Biochemist: The target is large ribosomal subunit protein uL18 from Sulfurimonas denitrificans: MKAKVLKSKIANRLKRKRRIRAKISGCASLPRVSVFRSNRYLSVQAINDATATTLTSLSSKATGHKANKEGGAALGAAFAAKLKEVGISQIVFDRNGYQYHGVIAAFGDALRENEIKF

The starting antibody Fv, with heavy (HC) and light (LC) chains each numbered sequentially, is: VH: QVQLVQSGAEVKKPGASVKVSCKASGYISNYSSAHWVRQAPGQGLEWMGYIVPYFGRTKYNEKFRGKATMTSDTSASTAYMELSSLRSDDTAVYYCARPLKGSITAGYWGQGTTVTVSS VL: DIVMTQSPSTLSASVGDRVTITCKASQDIDYYLAWYQQKPGKAPKLLISDADTLQSGVPSRFSGSGSGTEFTLTISSLQPDDFATYFCQQLYDFPRTFGQGTKLEIK

Structural biologist: Every structure and binding effect here is a model's prediction, not an experimental finding.

Biochemist: The first candidate is LC Leu91 to Glu, where the leucine only grazes target Lys117. Is it an upgrade for binding?

Structural biologist: No, it's a predicted sideways move, so the starting design remains the baseline. Glutamate also just grazes that lysine, probably too loosely to profit from the opposite charge.

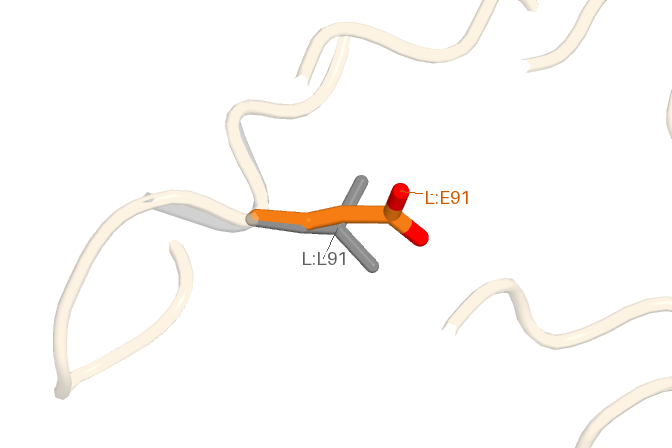
LC Leu91 to Glu is overlaid with the old side chain gray and the new orange; target residues, blue in close-ups, are too distant to appear. Each close-up shows one of several predicted models, with close polar atoms joined by dashes; only those that persist from model to model count as bonds in the text.

Biochemist: LC Tyr92 lies against target Lys117 and makes a backbone hydrogen bond to it, while LC Arg96 salt-bridges target Glu115. What's the binding outcome of LC Tyr92 to Trp with LC Arg96 to Lys?

Structural biologist: A large predicted improvement, and both enter the baseline. Tryptophan keeps the tyrosine's contacts and reaches target Gln90; lysine keeps the salt bridge and also packs against Glu115. A closer fit around preserved polar contacts may explain the gain, though neither replacement can take the credit alone.

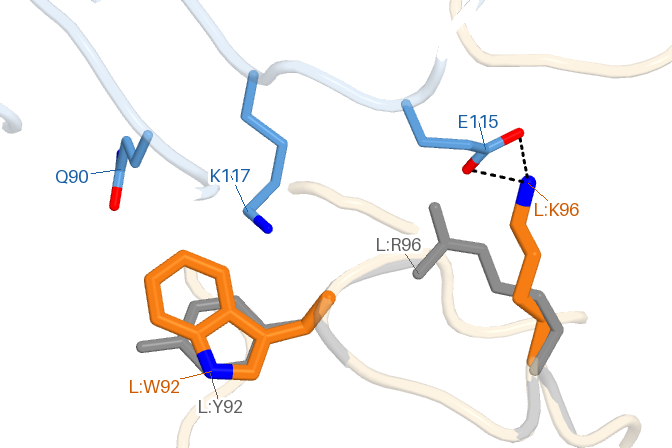
LC Tyr92 to Trp and Arg96 to Lys are overlaid beside target Gln90, Glu115 and Lys117.

Biochemist: HC Arg57 touches target Ala81, HC Ile104 target Glu115 and Lys117, and LC Trp92 target Gln90 and Lys117. Is combining HC Arg57 to Thr, HC Ile104 to Arg and LC Trp92 to Tyr favourable or unfavourable?

Structural biologist: Neither; it looks neutral in the model, and the baseline stands. HC Arg104 salt-bridges target Glu115 and adds Arg112 and Ile116, but the contacts with target Ala81 and Gln90 go. Gains and losses may cancel.

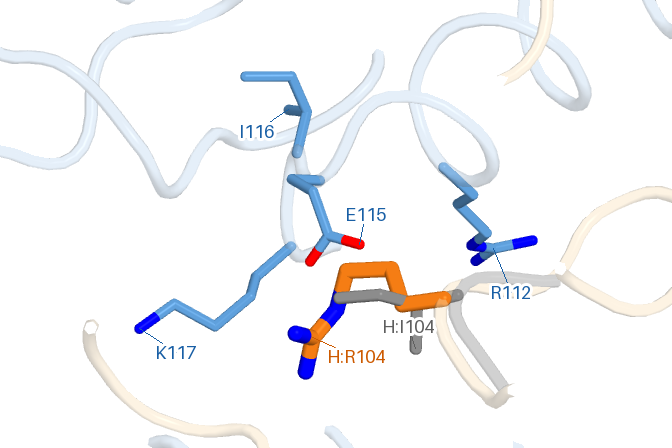
HC Ile104 to Arg appears with target Arg112, Glu115, Ile116 and Lys117.

Biochemist: Is HC Ile104 to Arg alone, at that spot against target Glu115 and Lys117, an upgrade?

Structural biologist: No, it's a computed sideways move and isn't kept. Arginine pairs with Glu115 but also sits near the positive Lys117, so repulsion plausibly offsets attraction.

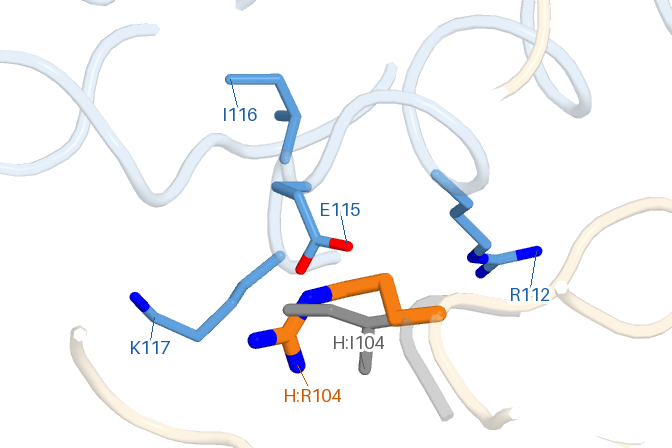
HC Ile104 to Arg is shown among target Arg112, Glu115, Ile116 and Lys117.

Biochemist: What comes of HC Ile104 to Leu, starting from those same two contacts?

Structural biologist: A slight predicted improvement, which joins the baseline. Leucine retains both and adds target Arg112. Branching farther from the backbone may help it fit the carbon stretches of these charged side chains without adding a charge of its own.

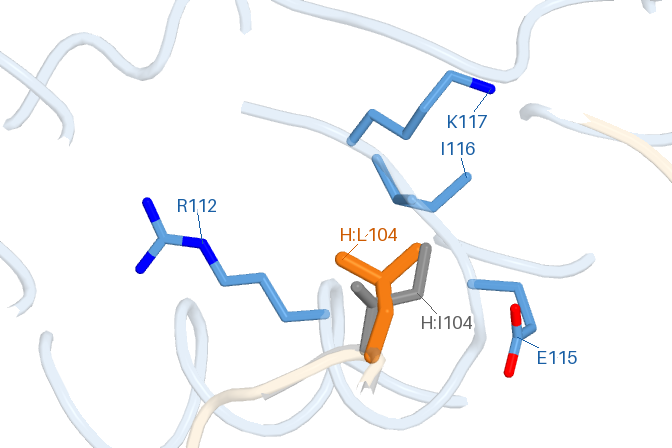
HC Ile104 to Leu is drawn beside target Arg112, Glu115, Ile116 and Lys117.

Biochemist: HC Tyr31 covers target Glu70, Ala73, Ala74 and Ala77, and hydrogen-bonds to His65, Glu70 and, through its backbone, Asn114. HC Ser33 hydrogen-bonds to the backbone of target Glu113. Is HC Tyr31 to Glu with HC Ser33 to Arg favourable or unfavourable?

Structural biologist: Strongly unfavourable in the prediction, so both are dropped. No reliable bound arrangement emerges. I infer that glutamate sacrifices ring packing and faces a like charge, while arginine may crowd a close backbone contact.

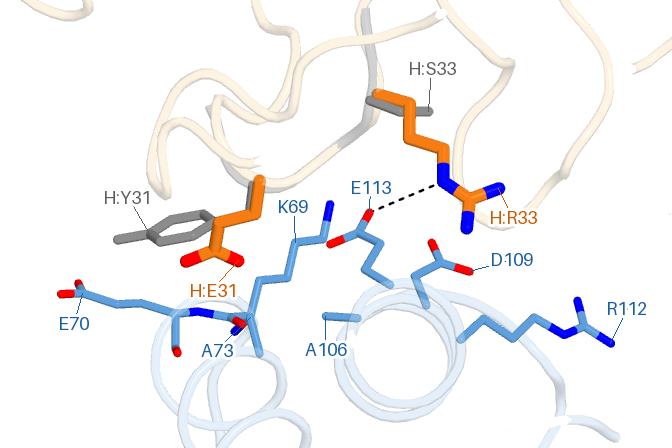
HC Tyr31 to Glu and Ser33 to Arg are overlaid near target Glu70, Ala73, Asp109 and Glu113.

Biochemist: HC Pro53 has no lasting target contact, LC Tyr32 rests on target Lys117, and LC Phe94 on target Glu115. Is the set HC Pro53 to Ile, LC Tyr32 to Trp and LC Phe94 to Leu an upgrade?

Structural biologist: Yes, a slight predicted upgrade, and all three carry forward. The larger tryptophan ring spans target Lys117 and Phe118, isoleucine finds no steady partner, and leucine merely brushes target Lys84 and Glu115. HC His35 also gains packing against target Glu115. Added packing may help, but the contributions aren't separable.

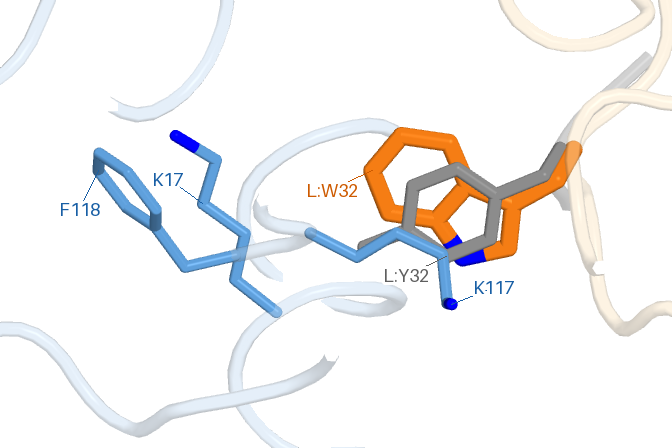
LC Tyr32 to Trp appears with target Lys17, Lys117 and Phe118.

Biochemist: LC Tyr31 leans on target Arg16 and Ile20, while LC Thr53 has no regular partner. What's the outcome of LC Tyr31 to Ser with LC Thr53 to Gln?

Structural biologist: No meaningful shift in predicted binding, and the baseline holds. Serine loses that packing, and glutamine only skims target Lys9 and Arg13. This helical patch seems to contribute little.

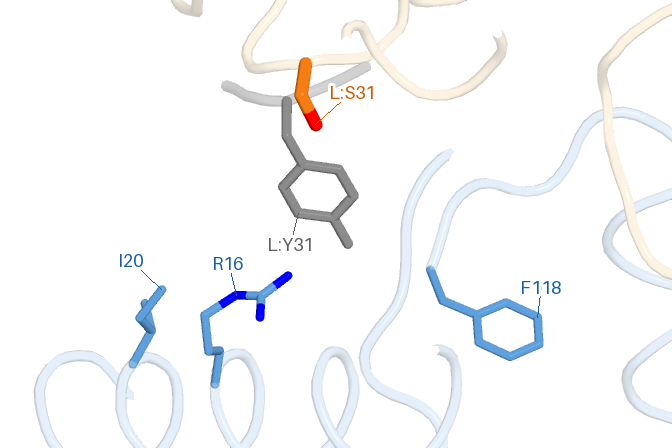
LC Tyr31 to Ser is shown with target Arg16, Ile20 and Phe118.

Biochemist: HC Arg57 meets target Ala81, and HC Leu104 meets target Arg112, Glu115 and Lys117. Is HC Arg57 to Thr with HC Leu104 to Phe favourable or unfavourable?

Structural biologist: Unfavourable, as modelled, so neither stays. Threonine scarcely reaches Ala81. Phenylalanine keeps the leucine's partners, but LC Trp92 stops packing against target Lys117. The ring may disturb its neighbours, although the threonine could share the blame.

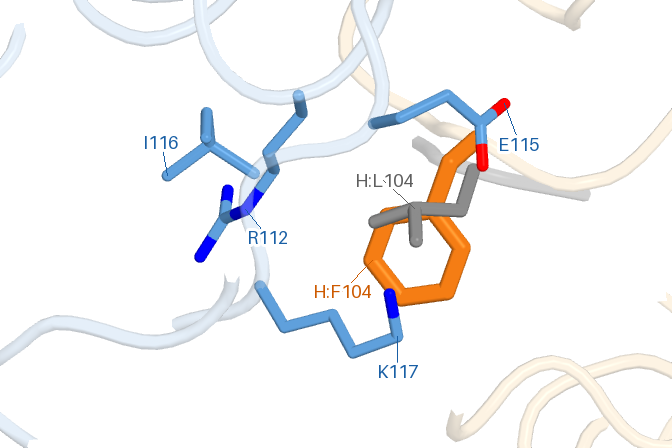
HC Leu104 to Phe sits beside target Arg112, Glu115, Ile116 and Lys117.

Biochemist: LC Trp32 covers target Lys117 and Phe118. Is LC Trp32 to Tyr an upgrade over the baseline?

Structural biologist: No, the model calls it a sideways move, and tryptophan stays. Tyrosine keeps Lys117 but loses Phe118, which suggests the extra contact is worth little by itself.

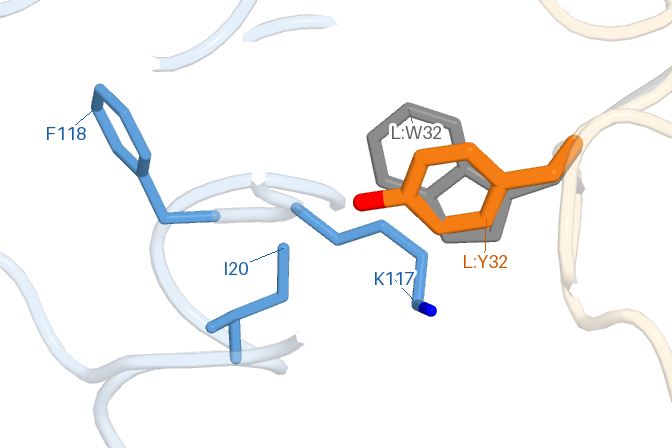
LC Trp32 to Tyr is drawn with target Ile20, Lys117 and Phe118.

Biochemist: What happens when LC Trp32 to Tyr comes with HC Leu104 to Arg, where leucine touches target Arg112, Glu115 and Lys117?

Structural biologist: A reduction in predicted binding, so the baseline is unchanged. Arginine salt-bridges target Glu115 and adds Ile116, while tyrosine again loses target Phe118. Since tyrosine alone is neutral, I suspect the arginine's charge among positive neighbours, or two small costs adding up.

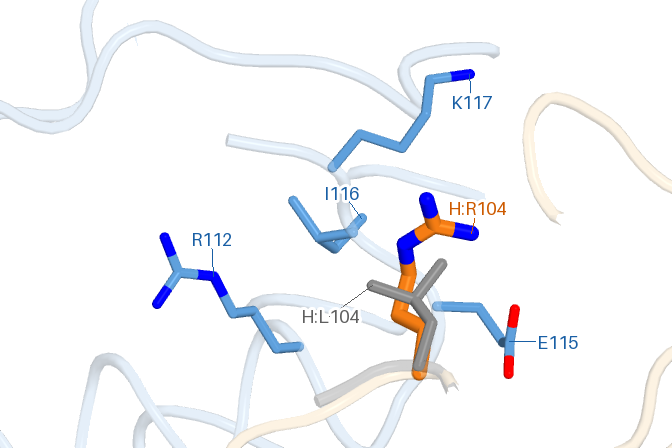
HC Leu104 to Arg appears among target Arg112, Glu115, Ile116 and Lys117.

Biochemist: HC Ser33 and Gly102 both hydrogen-bond to target Glu113, and LC Tyr31 contacts target Arg16 and Ile20. Is a candidate with HC Ser33 to His, HC Gly102 to Glu and LC Tyr31 to Lys favourable or unfavourable?

Structural biologist: Very unfavourable by prediction, and it's discarded. The model can't place the antibody with confidence. Larger residues may obstruct the approach to target Glu113, and the new glutamate could repel it.

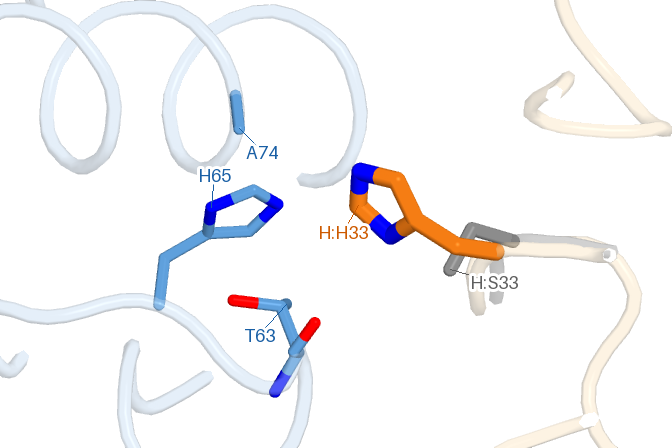
HC Ser33 to His is overlaid near target Thr63, His65 and Ala74.

Biochemist: HC Ser32 touches target Glu113, HC Lys101 salt-bridges target Asp109, and HC Leu104 lies against target Arg112, Glu115 and Lys117. Is combining HC Ser32 to His, Lys101 to Tyr and Leu104 to Gln an upgrade?

Structural biologist: No, it's a large predicted downgrade, and none is kept. The new contacts are too uncertain to read. Tyrosine cannot form the salt bridge, histidine adds bulk and glutamine adds polarity; any of these could matter.

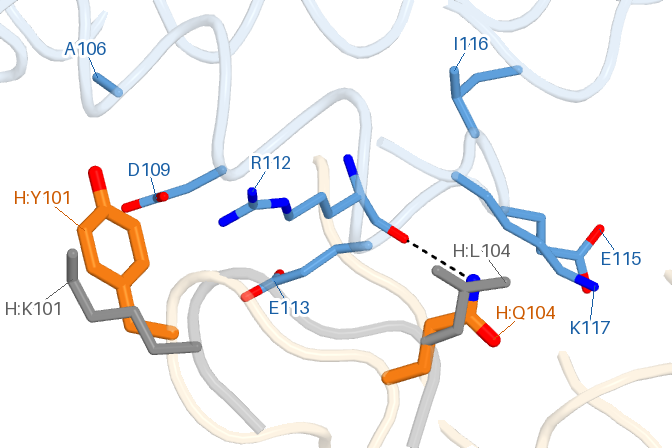
HC Leu104 to Gln and Lys101 to Tyr are shown with target Asp109, Arg112, Glu113, Glu115 and Lys117.

Biochemist: From the same three leucine contacts, what's the binding outcome of HC Leu104 to His alone?

Structural biologist: A large computed reduction, so leucine stays. Histidine retains target Arg112 and Lys117 and hydrogen-bonds to the Ile116 backbone, but loses Glu115; LC Trp92 also loses target Gln90. A flat, polar ring probably fits here too poorly for a hydrogen bond to compensate.

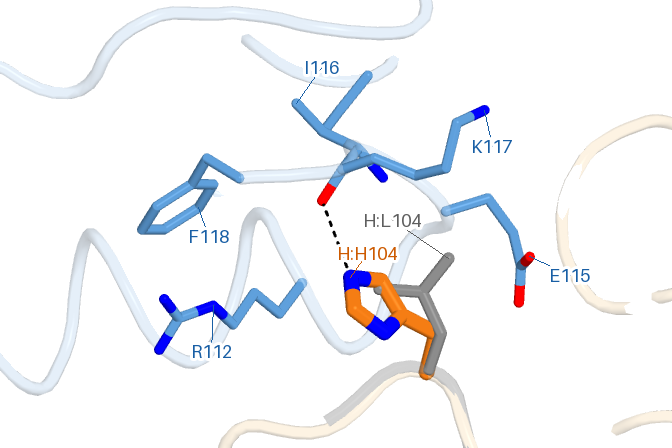
HC Leu104 to His is drawn with target Arg112, Glu115, Ile116, Lys117 and Phe118.

Biochemist: HC Pro99 rests against target Glu113, and LC Trp92 against target Gln90 and Lys117. Is HC Pro99 to Arg with LC Trp92 to Tyr favourable or unfavourable?

Structural biologist: Strongly unfavourable in the model, leaving the baseline in place. There's no dependable complex to inspect. Tyrosine is tolerated there in earlier designs, so the likelier culprit is a long arginine replacing a compact, loop-stiffening proline, though that isn't isolated.

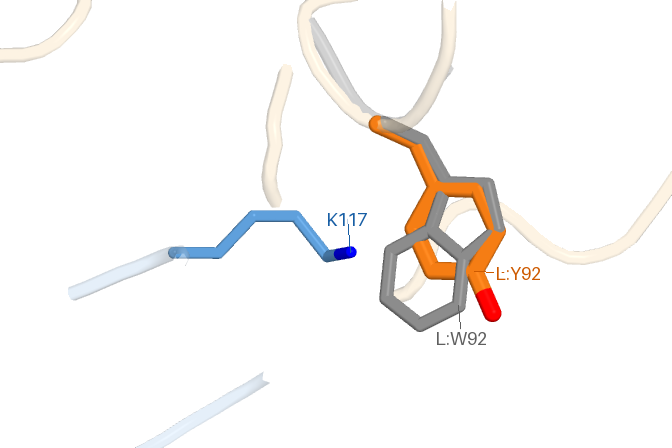
LC Trp92 to Tyr is overlaid beside target Lys117.

Biochemist: HC Ile53 makes no consistent target contact. Is HC Ile53 to Pro an upgrade?

Structural biologist: No, it's a predicted sideways move, and isoleucine remains. Proline has no steady partner either, so the isoleucine is probably a passenger in the earlier triple replacement.

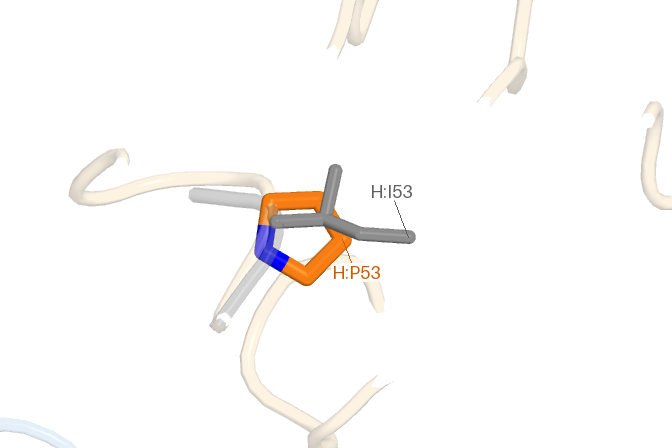
HC Ile53 to Pro is shown with no target residue near enough to draw.

Biochemist: LC Trp92 engages target Gln90 and Lys117, and LC Lys96 both packs and pairs with target Glu115. What's the outcome of LC Trp92 to Tyr with LC Lys96 to Arg?

Structural biologist: Probably a reduction in predicted binding, so the baseline stands. The backbone hydrogen bond and salt bridge survive, but the pair's packing against target Gln90 and Glu115 disappears. That is consistent with close fit mattering beyond charge pairing.

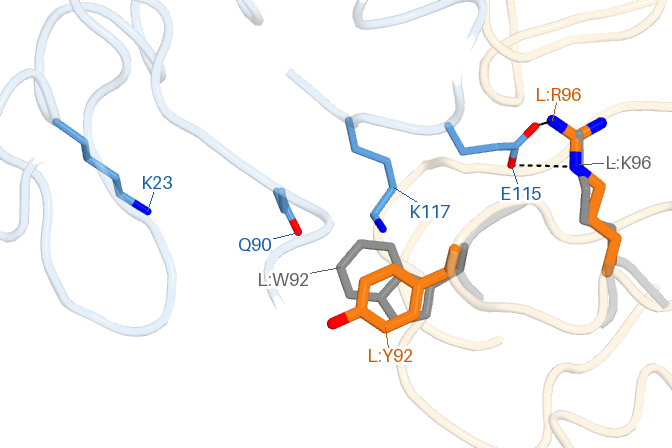
LC Trp92 to Tyr and Lys96 to Arg appear with target Lys23, Gln90, Glu115 and Lys117.

Biochemist: HC Leu104 contacts target Arg112, Glu115 and Lys117, and LC Trp32 target Lys117 and Phe118. Is HC Leu104 to Ile with LC Trp32 to Tyr favourable or unfavourable?

Structural biologist: Neither; the prediction looks neutral, and they aren't adopted. Isoleucine keeps only Glu115 and tyrosine only Lys117. New contacts from LC Asp30 and Asp52 to target Arg19, Lys9 and Asn12 may compensate, or the lost packing may simply be minor.

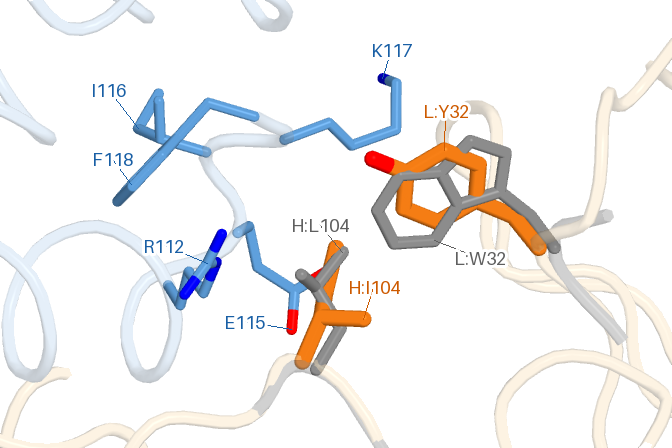
HC Leu104 to Ile and LC Trp32 to Tyr sit beside target Arg112, Glu115, Ile116, Lys117 and Phe118.

Biochemist: HC Tyr31 engages target Glu70, Ala73, Ala74 and Asn114, HC Tyr50 touches target Glu115, and the HC Gly102 backbone hydrogen-bonds to target Glu113. Is the set HC Tyr31 to Ile, Tyr50 to His and Gly102 to His an upgrade?

Structural biologist: No, it's a large predicted downgrade and is set aside. The model settles on no trustworthy placement. Losing the ring against the target helix or crowding the glycine's position could be responsible, but the replacements can't be disentangled.

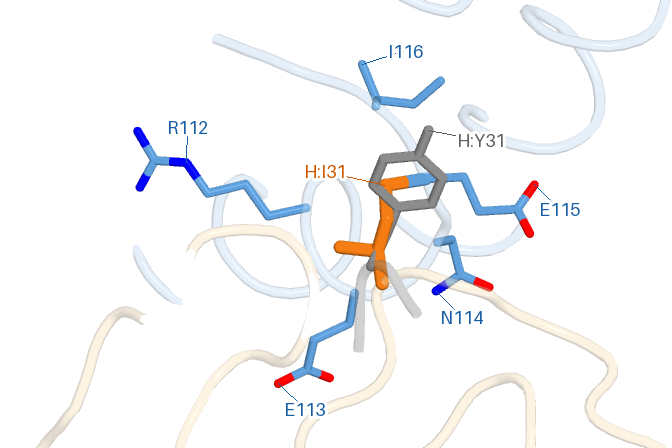
HC Tyr31 to Ile is overlaid near target Arg112, Glu113, Asn114, Glu115 and Ile116.

Biochemist: Which design comes out best overall?

Structural biologist: The one carrying HC Ile53 and Leu104 with LC Trp32, Trp92, Leu94 and Lys96. It has a confidently modelled interface and is predicted to bind far better than the start: VH: QVQLVQSGAEVKKPGASVKVSCKASGYISNYSSAHWVRQAPGQGLEWMGYIVIYFGRTKYNEKFRGKATMTSDTSASTAYMELSSLRSDDTAVYYCARPLKGSLTAGYWGQGTTVTVSS VL: DIVMTQSPSTLSASVGDRVTITCKASQDIDYWLAWYQQKPGKAPKLLISDADTLQSGVPSRFSGSGSGTEFTLTISSLQPDDFATYFCQQLWDLPKTFGQGTKLEIK

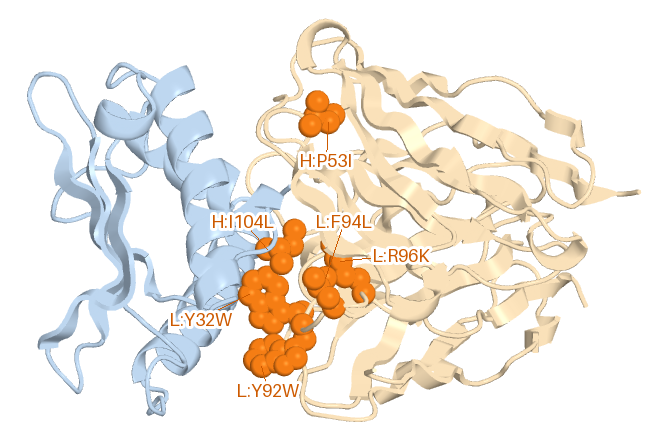
The whole final complex shows the target in pale blue, the binder in pale orange and side chains that differ from the start as orange spheres.

Biochemist: So what does this target want from a binder?

Structural biologist: The predictions favour close packing along target Asp109 to Phe118, where a helix runs into the terminal loop. The clearest gain comes jointly from LC Trp92, an aromatic against target Gln90 and Lys117, and LC Lys96, a positive partner for target Glu115. At HC 104 they favour an aliphatic side chain, with leucine narrowly ahead of isoleucine. Arginine brings no gain there despite its salt bridge, and histidine fares much worse. LC 32 accepts tyrosine or tryptophan, and HC 53 and LC 31 seem to matter little.

They also favour keeping aromatic HC Tyr31 on the helix around target Ala73, positive HC Lys101 opposite target Asp109, and small HC Ser32, Ser33, Pro99 and Gly102 around target Glu113. That evidence comes only from combined replacements, but every candidate putting bulk or charge into that small-residue cluster is predicted to bind far worse, making it the main thing to avoid.